The target is a DUF1876 domain-containing protein from Actinomycetes.

Target sequence: MDATTQWNITVDIDEEENNTVANVSVRTPGGVEVTGVGRSNRNPNDPSVPEIGDELAVGRALGNLSERLLHRAERDITSVTGQPSHVHR

Starting binder sequence: DDEEEEEDYRYFLGDNYRAYLITFETAEERKEAYAELKSIEKKAPKGTLKVKESKDKSLLVVLKKKSLGIQSMIWSYLDNFDVEIVRLQ

In silico complex, binder last:
Amino acid sequence: MDATTQWNITVDIDEEENNTVANVSVRTPGGVEVTGVGRSNRNPNDPSVPEIGDELAVGRALGNLSERLLHRAERDITSVTGQPSHVHR
Amino acid sequence: DDEEEEEDYRYFLGDNYRAYLITFETAEERKEAYAELKSIEKKAPKGTLKVKESKDKSLLVVLKKKSLGIQSMIWSYLDNFDVEIVRLQ
């Protein structure tokens, strides 16, 4: 018997020269893989350090995932109560 | 109908692609988004984007990982909607 619930987040990064797209996904207990997507486009005048593009894209993807999870929670609450709800960060 | 397009999706199931089920708040939004994304698909290089209607106010969206320009265009457009993004692969 497990008294705790664990969620695992997978980060996948697609890179091309000056563009990065990050997919950040979490698998819910129901088996649904909810995803946030974040992007980065490097200005040619900025340092050519791939890790900076990755950090920006992943950070934005995590923020996007957070928003989608909160919005999903709002919709679930509304579904149960029949009333609009507002979930604060 | 969608039977012949369904065979095209078999080429999009490999490790070079990401597939998403994207669910909209309303059927009206899904209809609007389908028209725009299909227009983008028609102009995009073959094998980079595939869009198909699905049930429950959803779209199946398949994107080639290495076509980051197309990826960015799709995600930038979808940012205009409150969507749920479920990763299929």

All structures here, and every gain, loss or lack of change in binding, are estimated by computation, not measured.

The first step puts glutamine in place of binder loop residue Glu25, which grazes target His71. Evaluated against the starting design, the initial reference, the edit is predicted to be unfavorable. Gln25 only brushes target Arg75. Binder Ser72 gains a hydrogen bond to target Arg39, while binder Gln71 and Val86 lose contact with target Asp14 and Val32. The local contacts do not explain these distant changes.

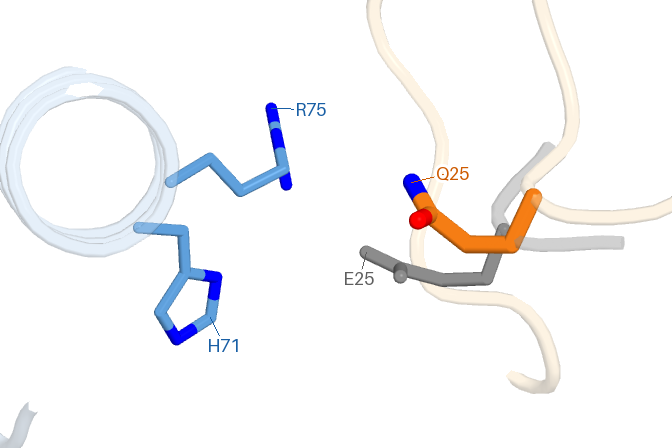
Glutamine in place of Glu25 near target His71 and Arg75, with the old side chain gray, the new one orange and target residues blue. In every panel, a dashed line is a polar contact in that particular model; a bond that most other predictions lack is treated as absent in the text.

Step 2 puts proline in place of loop residue Lys66, which skims target Glu16, and asparagine in place of strand residue Glu84, which forms salt bridges with target Arg72 and Arg75. When these edits are modeled, the complex is destabilized. No reliable pose emerges. Lost charge pairing and a stiffer loop are both possible causes.

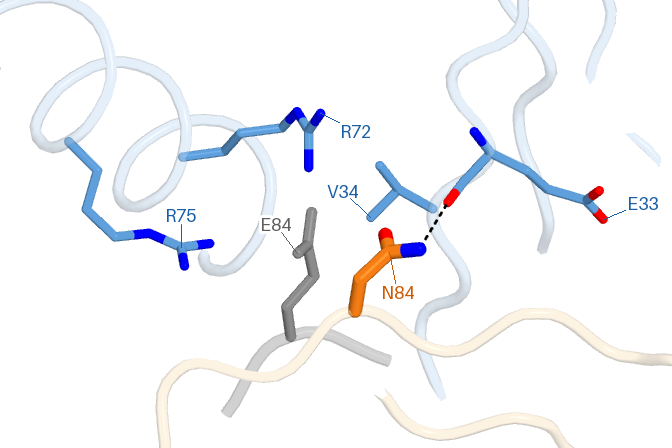
Asparagine in place of Glu84, with target Glu33, Val34, Arg72 and Arg75.

Step 3 concerns the binder's third helix, where Ser72 lightly touches target Val21 and Arg39. Introduce glutamate in its place and the prediction is a decline in binding. The binder's placement becomes uncertain. Despite the nearby arginine, a carboxylate may be costly to bury against valine.

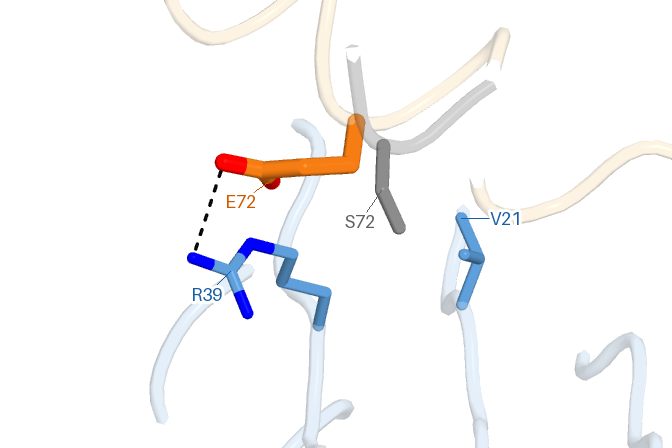
Glutamate in place of Ser72, with target Val21 and Arg39.

Step 4 puts tyrosine in place of Ile85, a fourth-strand residue that rests on target Thr35 and pairs with its backbone. The edit is predicted to make the binder bind far worse. No dependable pose remains, perhaps because the ring is too bulky for the paired strands.

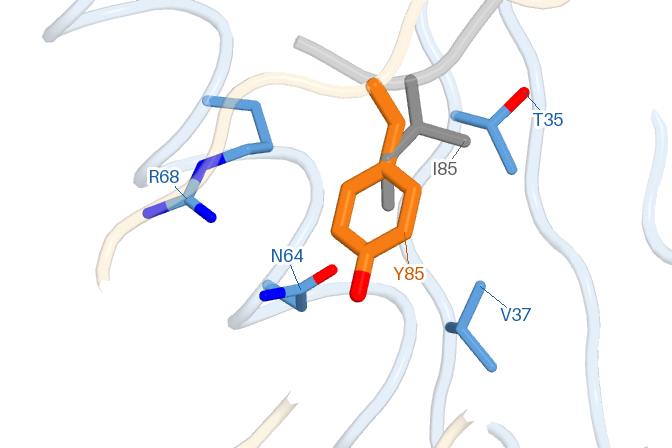
Tyrosine in place of Ile85, with target Thr35, Val37, Asn64 and Arg68.

Step 5 puts lysine in place of Arg18, valine in place of Ile85 and methionine in place of Arg87. Both binder arginines form salt bridges with target Asp12; Arg18 also reaches Asp14, and Arg87 pairs with the backbone of Glu33. Predicted affinity goes down. The pose is unresolved, and weaker pairing with the aspartates is a plausible but untested cause.

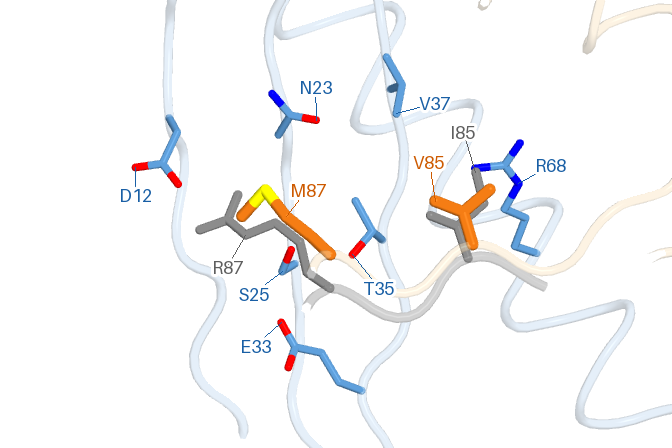
Methionine in place of Arg87 and valine in place of Ile85, with target Asp12, Glu33, Thr35 and neighbors.

In step 6 the binder takes aspartate in place of Tyr20, leucine in place of Gln71 and aspartate in place of Glu84. The originals respectively hydrogen-bond to target Asn23, hydrogen-bond to Asp14, and bridge Arg72 and Arg75. The predicted grip is greatly loosened. The model cannot place the variant with confidence. Each edit could disrupt a polar contact, so none can be singled out.

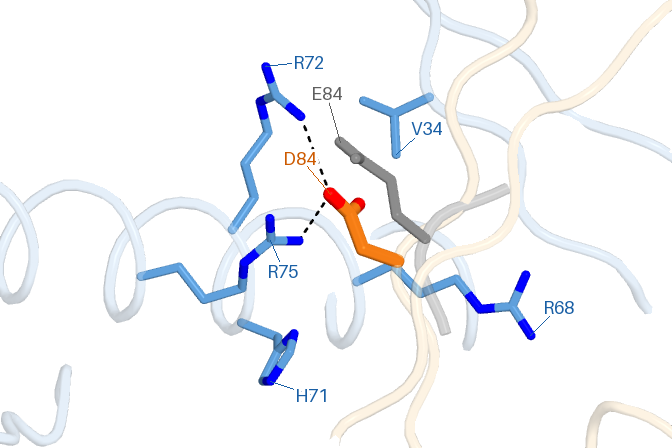
Aspartate in place of Glu84, with target Arg72, Arg75 and neighbors.

Step 7 evaluates lysine in place of Tyr20, tyrosine in place of Asp82 and alanine in place of Ile85, positions that meet target Asn23, His71 (faintly) and Thr35. The computed call is strongly unfavorable. No trustworthy pose results. Removing both the Tyr20 ring and most of the Ile85 side chain may leave the target's strands poorly covered.

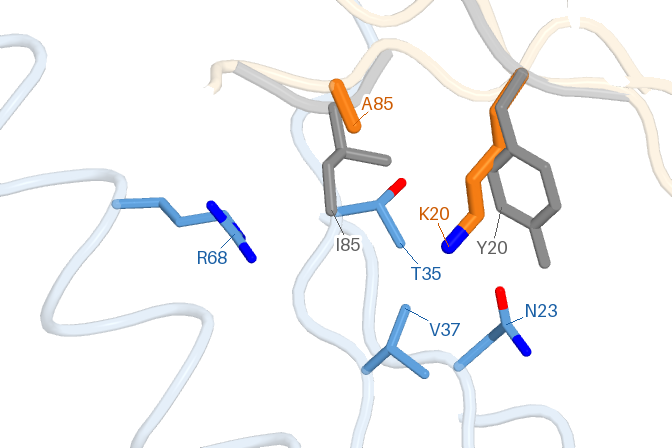
Alanine in place of Ile85 and lysine in place of Tyr20, laid onto the earlier pose, with target Asn23, Thr35, Val37 and Arg68.

Step 8 puts serine in place of Arg18, isoleucine in place of Val83 and aspartate in place of Glu84. Arg18 and Glu84 supply the salt bridges already described, and Val83 makes a backbone hydrogen bond with target Arg68. The modeled complex is destabilized. Its arrangement is uncertain, possibly because serine has no charge and aspartate has less reach.

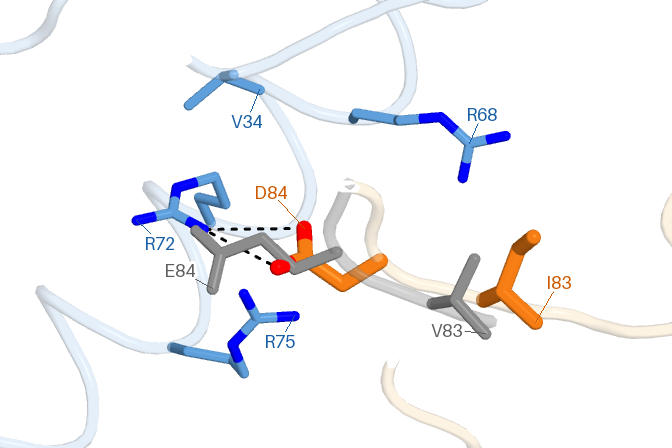
Aspartate in place of Glu84 and isoleucine in place of Val83, with target Val34, Arg68, Arg72 and Arg75.

Step 9 returns to Ser72 and its slight contact with target Val21 and Arg39. Introduce methionine in its place and the prediction is a large improvement in binding. Met72 lies against target Asn19, Val21 and Arg39, although binder Leu68 loses contact with Glu15. A long, nonpolar side chain probably fills space that serine leaves open, without burying a charge as glutamate would. This variant becomes the reference.

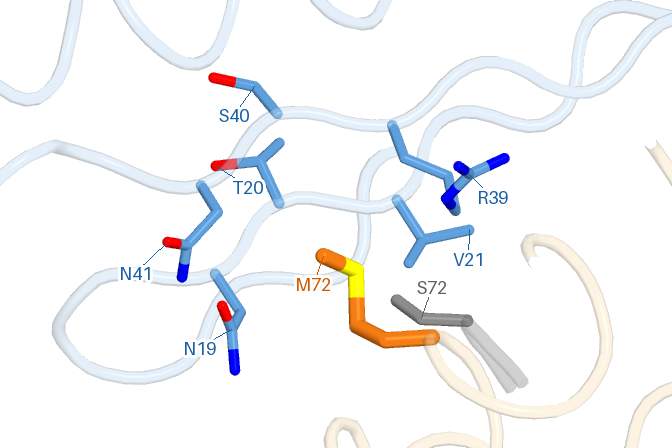
Methionine in place of Ser72, with target Asn19, Val21, Arg39 and neighbors.

Step 10 puts valine in place of both Leu68, a helix residue against target Asp14, Glu16, Asn19 and Val21, and Ile85, beside target Thr35. The pair is predicted to make the binder bind better. Binder Val68 picks up target Glu15 in exchange for Val21, and it and Gly69 form backbone hydrogen bonds with Glu16. Val85 keeps its strand pairing and adds contact with target Arg68, which loses a salt bridge to binder Asp82. Smaller side chains may allow a closer approach, though neither edit is isolated. Both enter the reference.

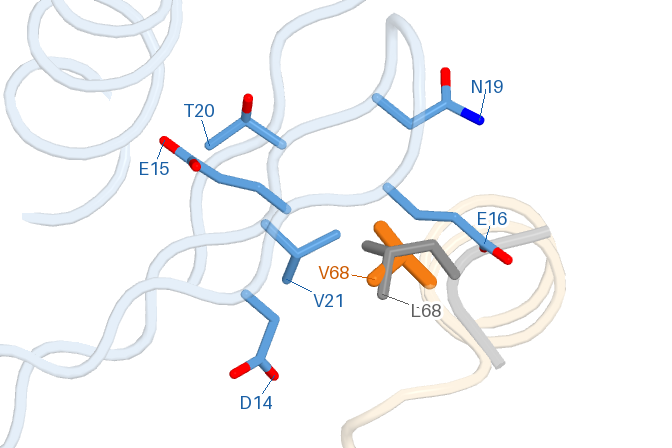
Valine in place of Leu68, with target Asp14, Glu15, Glu16, Asn19, Thr20 and Val21.

Step 11 puts phenylalanine in place of Gln71, the hydrogen-bond partner of target Asp14, and isoleucine in place of Val85, which contacts target Thr35 and Arg68. Predicted affinity goes down sharply. No convincing pose is found. Since earlier references accommodate Ile85, the likelier cause is a nonpolar ring facing Asp14.

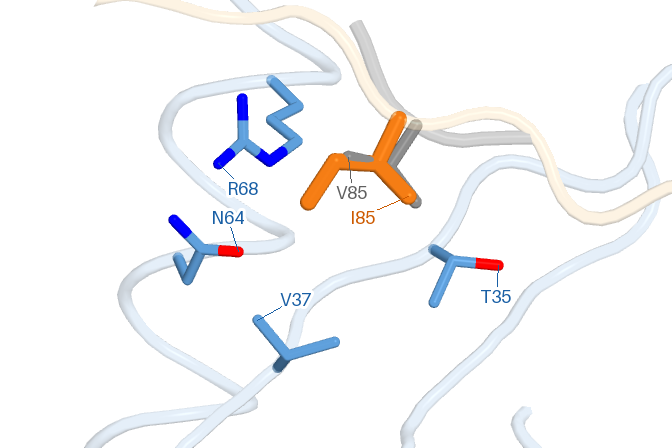
Isoleucine in place of Val85, with target Thr35, Val37, Asn64 and Arg68.

In step 12 the binder takes aspartate in place of Val86, which leans on target Val32. Its predicted grip stays about as it was. Asp86 still meets Val32 and adds a salt bridge to target Arg72, while binder Arg18 and Glu84 gain packing against target Asn23 and Arg75. The new charge pair may only repay the cost of shedding water. The reference keeps Val86.

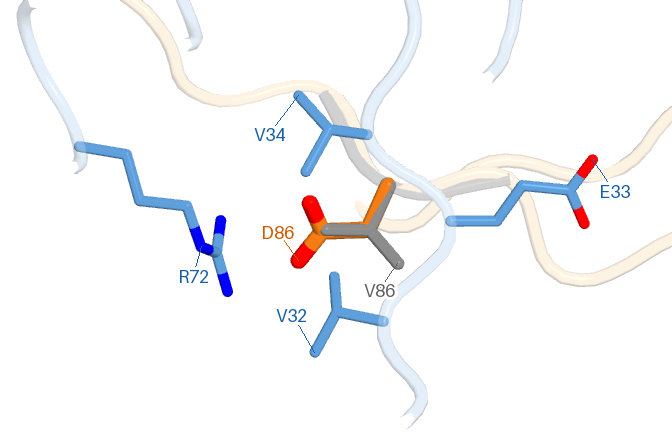
Aspartate in place of Val86, with target Val32, Glu33, Val34 and Arg72.

Step 13 evaluates alanine in place of Ser67, glutamate in place of Val68 and proline in place of Asp82. Ser67 and Asp82 only graze target Glu16 and His71, whereas Val68 covers Asp14 through Glu16 and Asn19. The computed call is strongly unfavorable. Ala67 gains a backbone hydrogen bond with Glu16, but Glu68 scarcely reaches the target, Pro82 has no stable contact, and binder Val86 and Arg87 come away from target Val32 and Glu33. Repulsion between Glu68 and the acidic stretch may contribute.

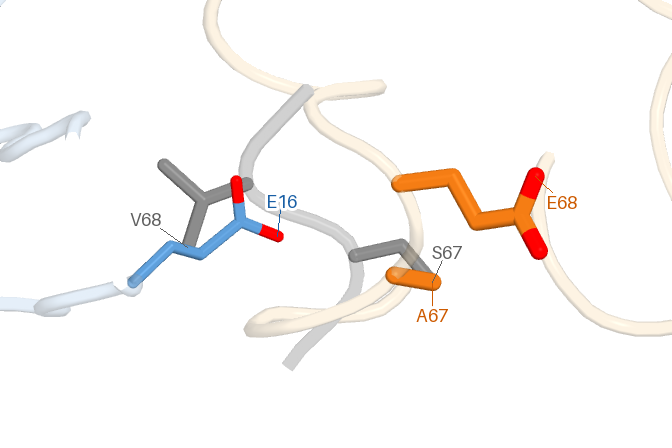
Glutamate in place of Val68 and alanine in place of Ser67, with target Glu16 and the old binder laid onto the new pose.

Step 14 puts arginine in place of Val68, on that same acidic stretch, and serine in place of Arg87, which bridges to target Asp12. When these edits are modeled, the complex is destabilized. Binder Arg68 keeps the backbone bond to Glu16 but loses the packing and forms no salt bridge. Ser87 keeps its backbone bonds to target Glu33 and Thr35 but loses Asp12. Either loss could account for the result.

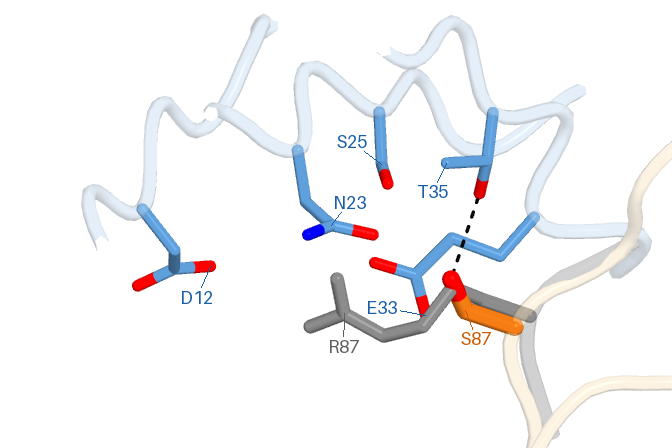
Serine in place of Arg87, with target Asp12, Glu33, Thr35 and neighbors.

Step 15 puts alanine in place of Ser76, isoleucine in place of Val86 and lysine in place of Arg87. The originals respectively skim target Arg39, rest on Val32, and engage Asp12, Glu33 and Thr35. Introduce these edits and the prediction is improved binding. Ala76 remains marginal, Ile86 spreads across target Val32, Glu33 and Val34, and Lys87 adds a salt bridge with Glu33 to arginine's contacts. Broader packing and extra charge pairing may both help. All three edits enter the reference.

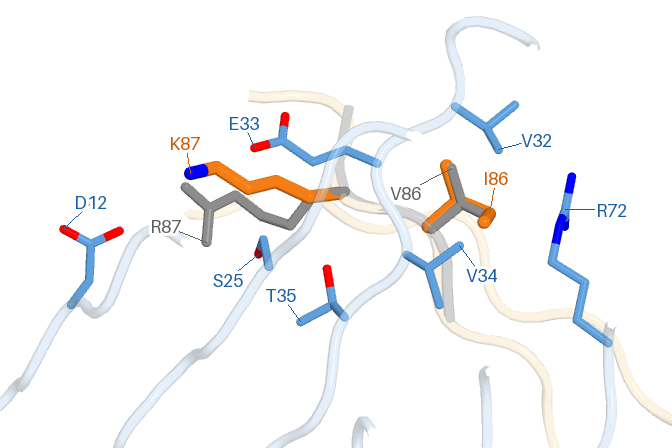
Lysine in place of Arg87 and isoleucine in place of Val86, with target Asp12, Val32, Glu33, Val34 and neighbors.

Step 16 puts isoleucine in place of Lys66, at the fringe of target Glu16, and phenylalanine in place of Trp75, which lies on target Val37 and Arg39. The edits are predicted to make the binder bind far worse. The pose changes, with Ile66 against Glu16 and Phe75 against Thr35. The larger tryptophan ring may help hold the helix in position, though the loop edit could also contribute.

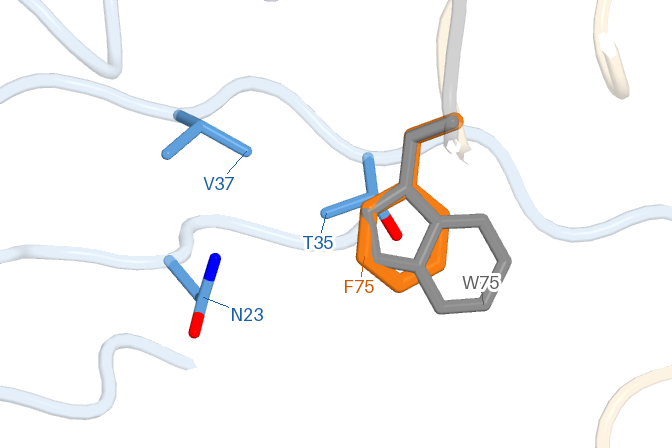
Phenylalanine in place of Trp75, with target Asn23, Thr35 and Val37 and the old binder laid onto the new pose.

The best design is the step 15 variant, carrying Val68, Met72, Ala76, Val85, Ile86 and Lys87. Its interface is confidently modeled, and it is predicted to bind far better than the start.

Final binder sequence: DDEEEEEDYRYFLGDNYRAYLITFETAEERKEAYAELKSIEKKAPKGTLKVKESKDKSLLVVLKKKSVGIQMMIWAYLDNFDVEVIKLQ

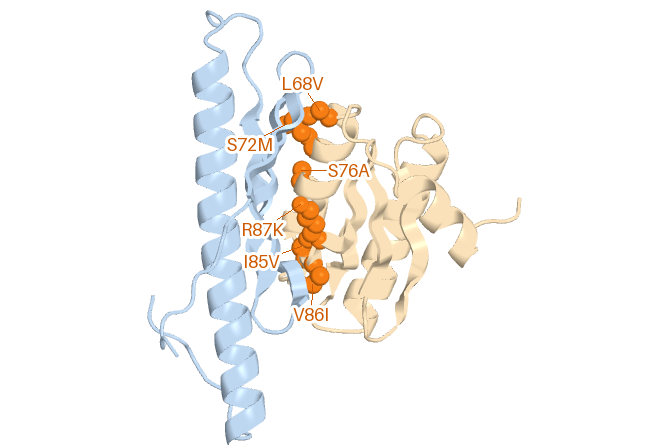
The final complex, with the target pale blue, the binder pale orange and side chains that differ from the start as orange spheres.

The predictions favor a helix with nonpolar contacts along the target's strands: compact valine at binder position 68 beside target Asp14 through Glu16, methionine at 72 over Val21 and Arg39, and tryptophan at 75 over Val37. Met72 is the only gain traced to a single edit. They also favor a binder strand paired with target Glu33 and Thr35, with branched aliphatic side chains at 85 and 86.

Around this core, the favored designs keep binder Arg18 and a positive residue at 87 facing target Asp12, Tyr20 facing Asn23, Gln71 facing Asp14, Asp79 facing Arg39, and Glu84 facing Arg72 and Arg75. The predictions argue against glutamate at binder position 72, tyrosine at 85 and glutamine at 25. Less firmly, because the edits come in combination, they disfavor charge at 68, nonpolar residues at 71, a smaller ring at 75, and shortening or neutralizing the salt-bridging side chains at 18 and 84 or removing the charge at 87.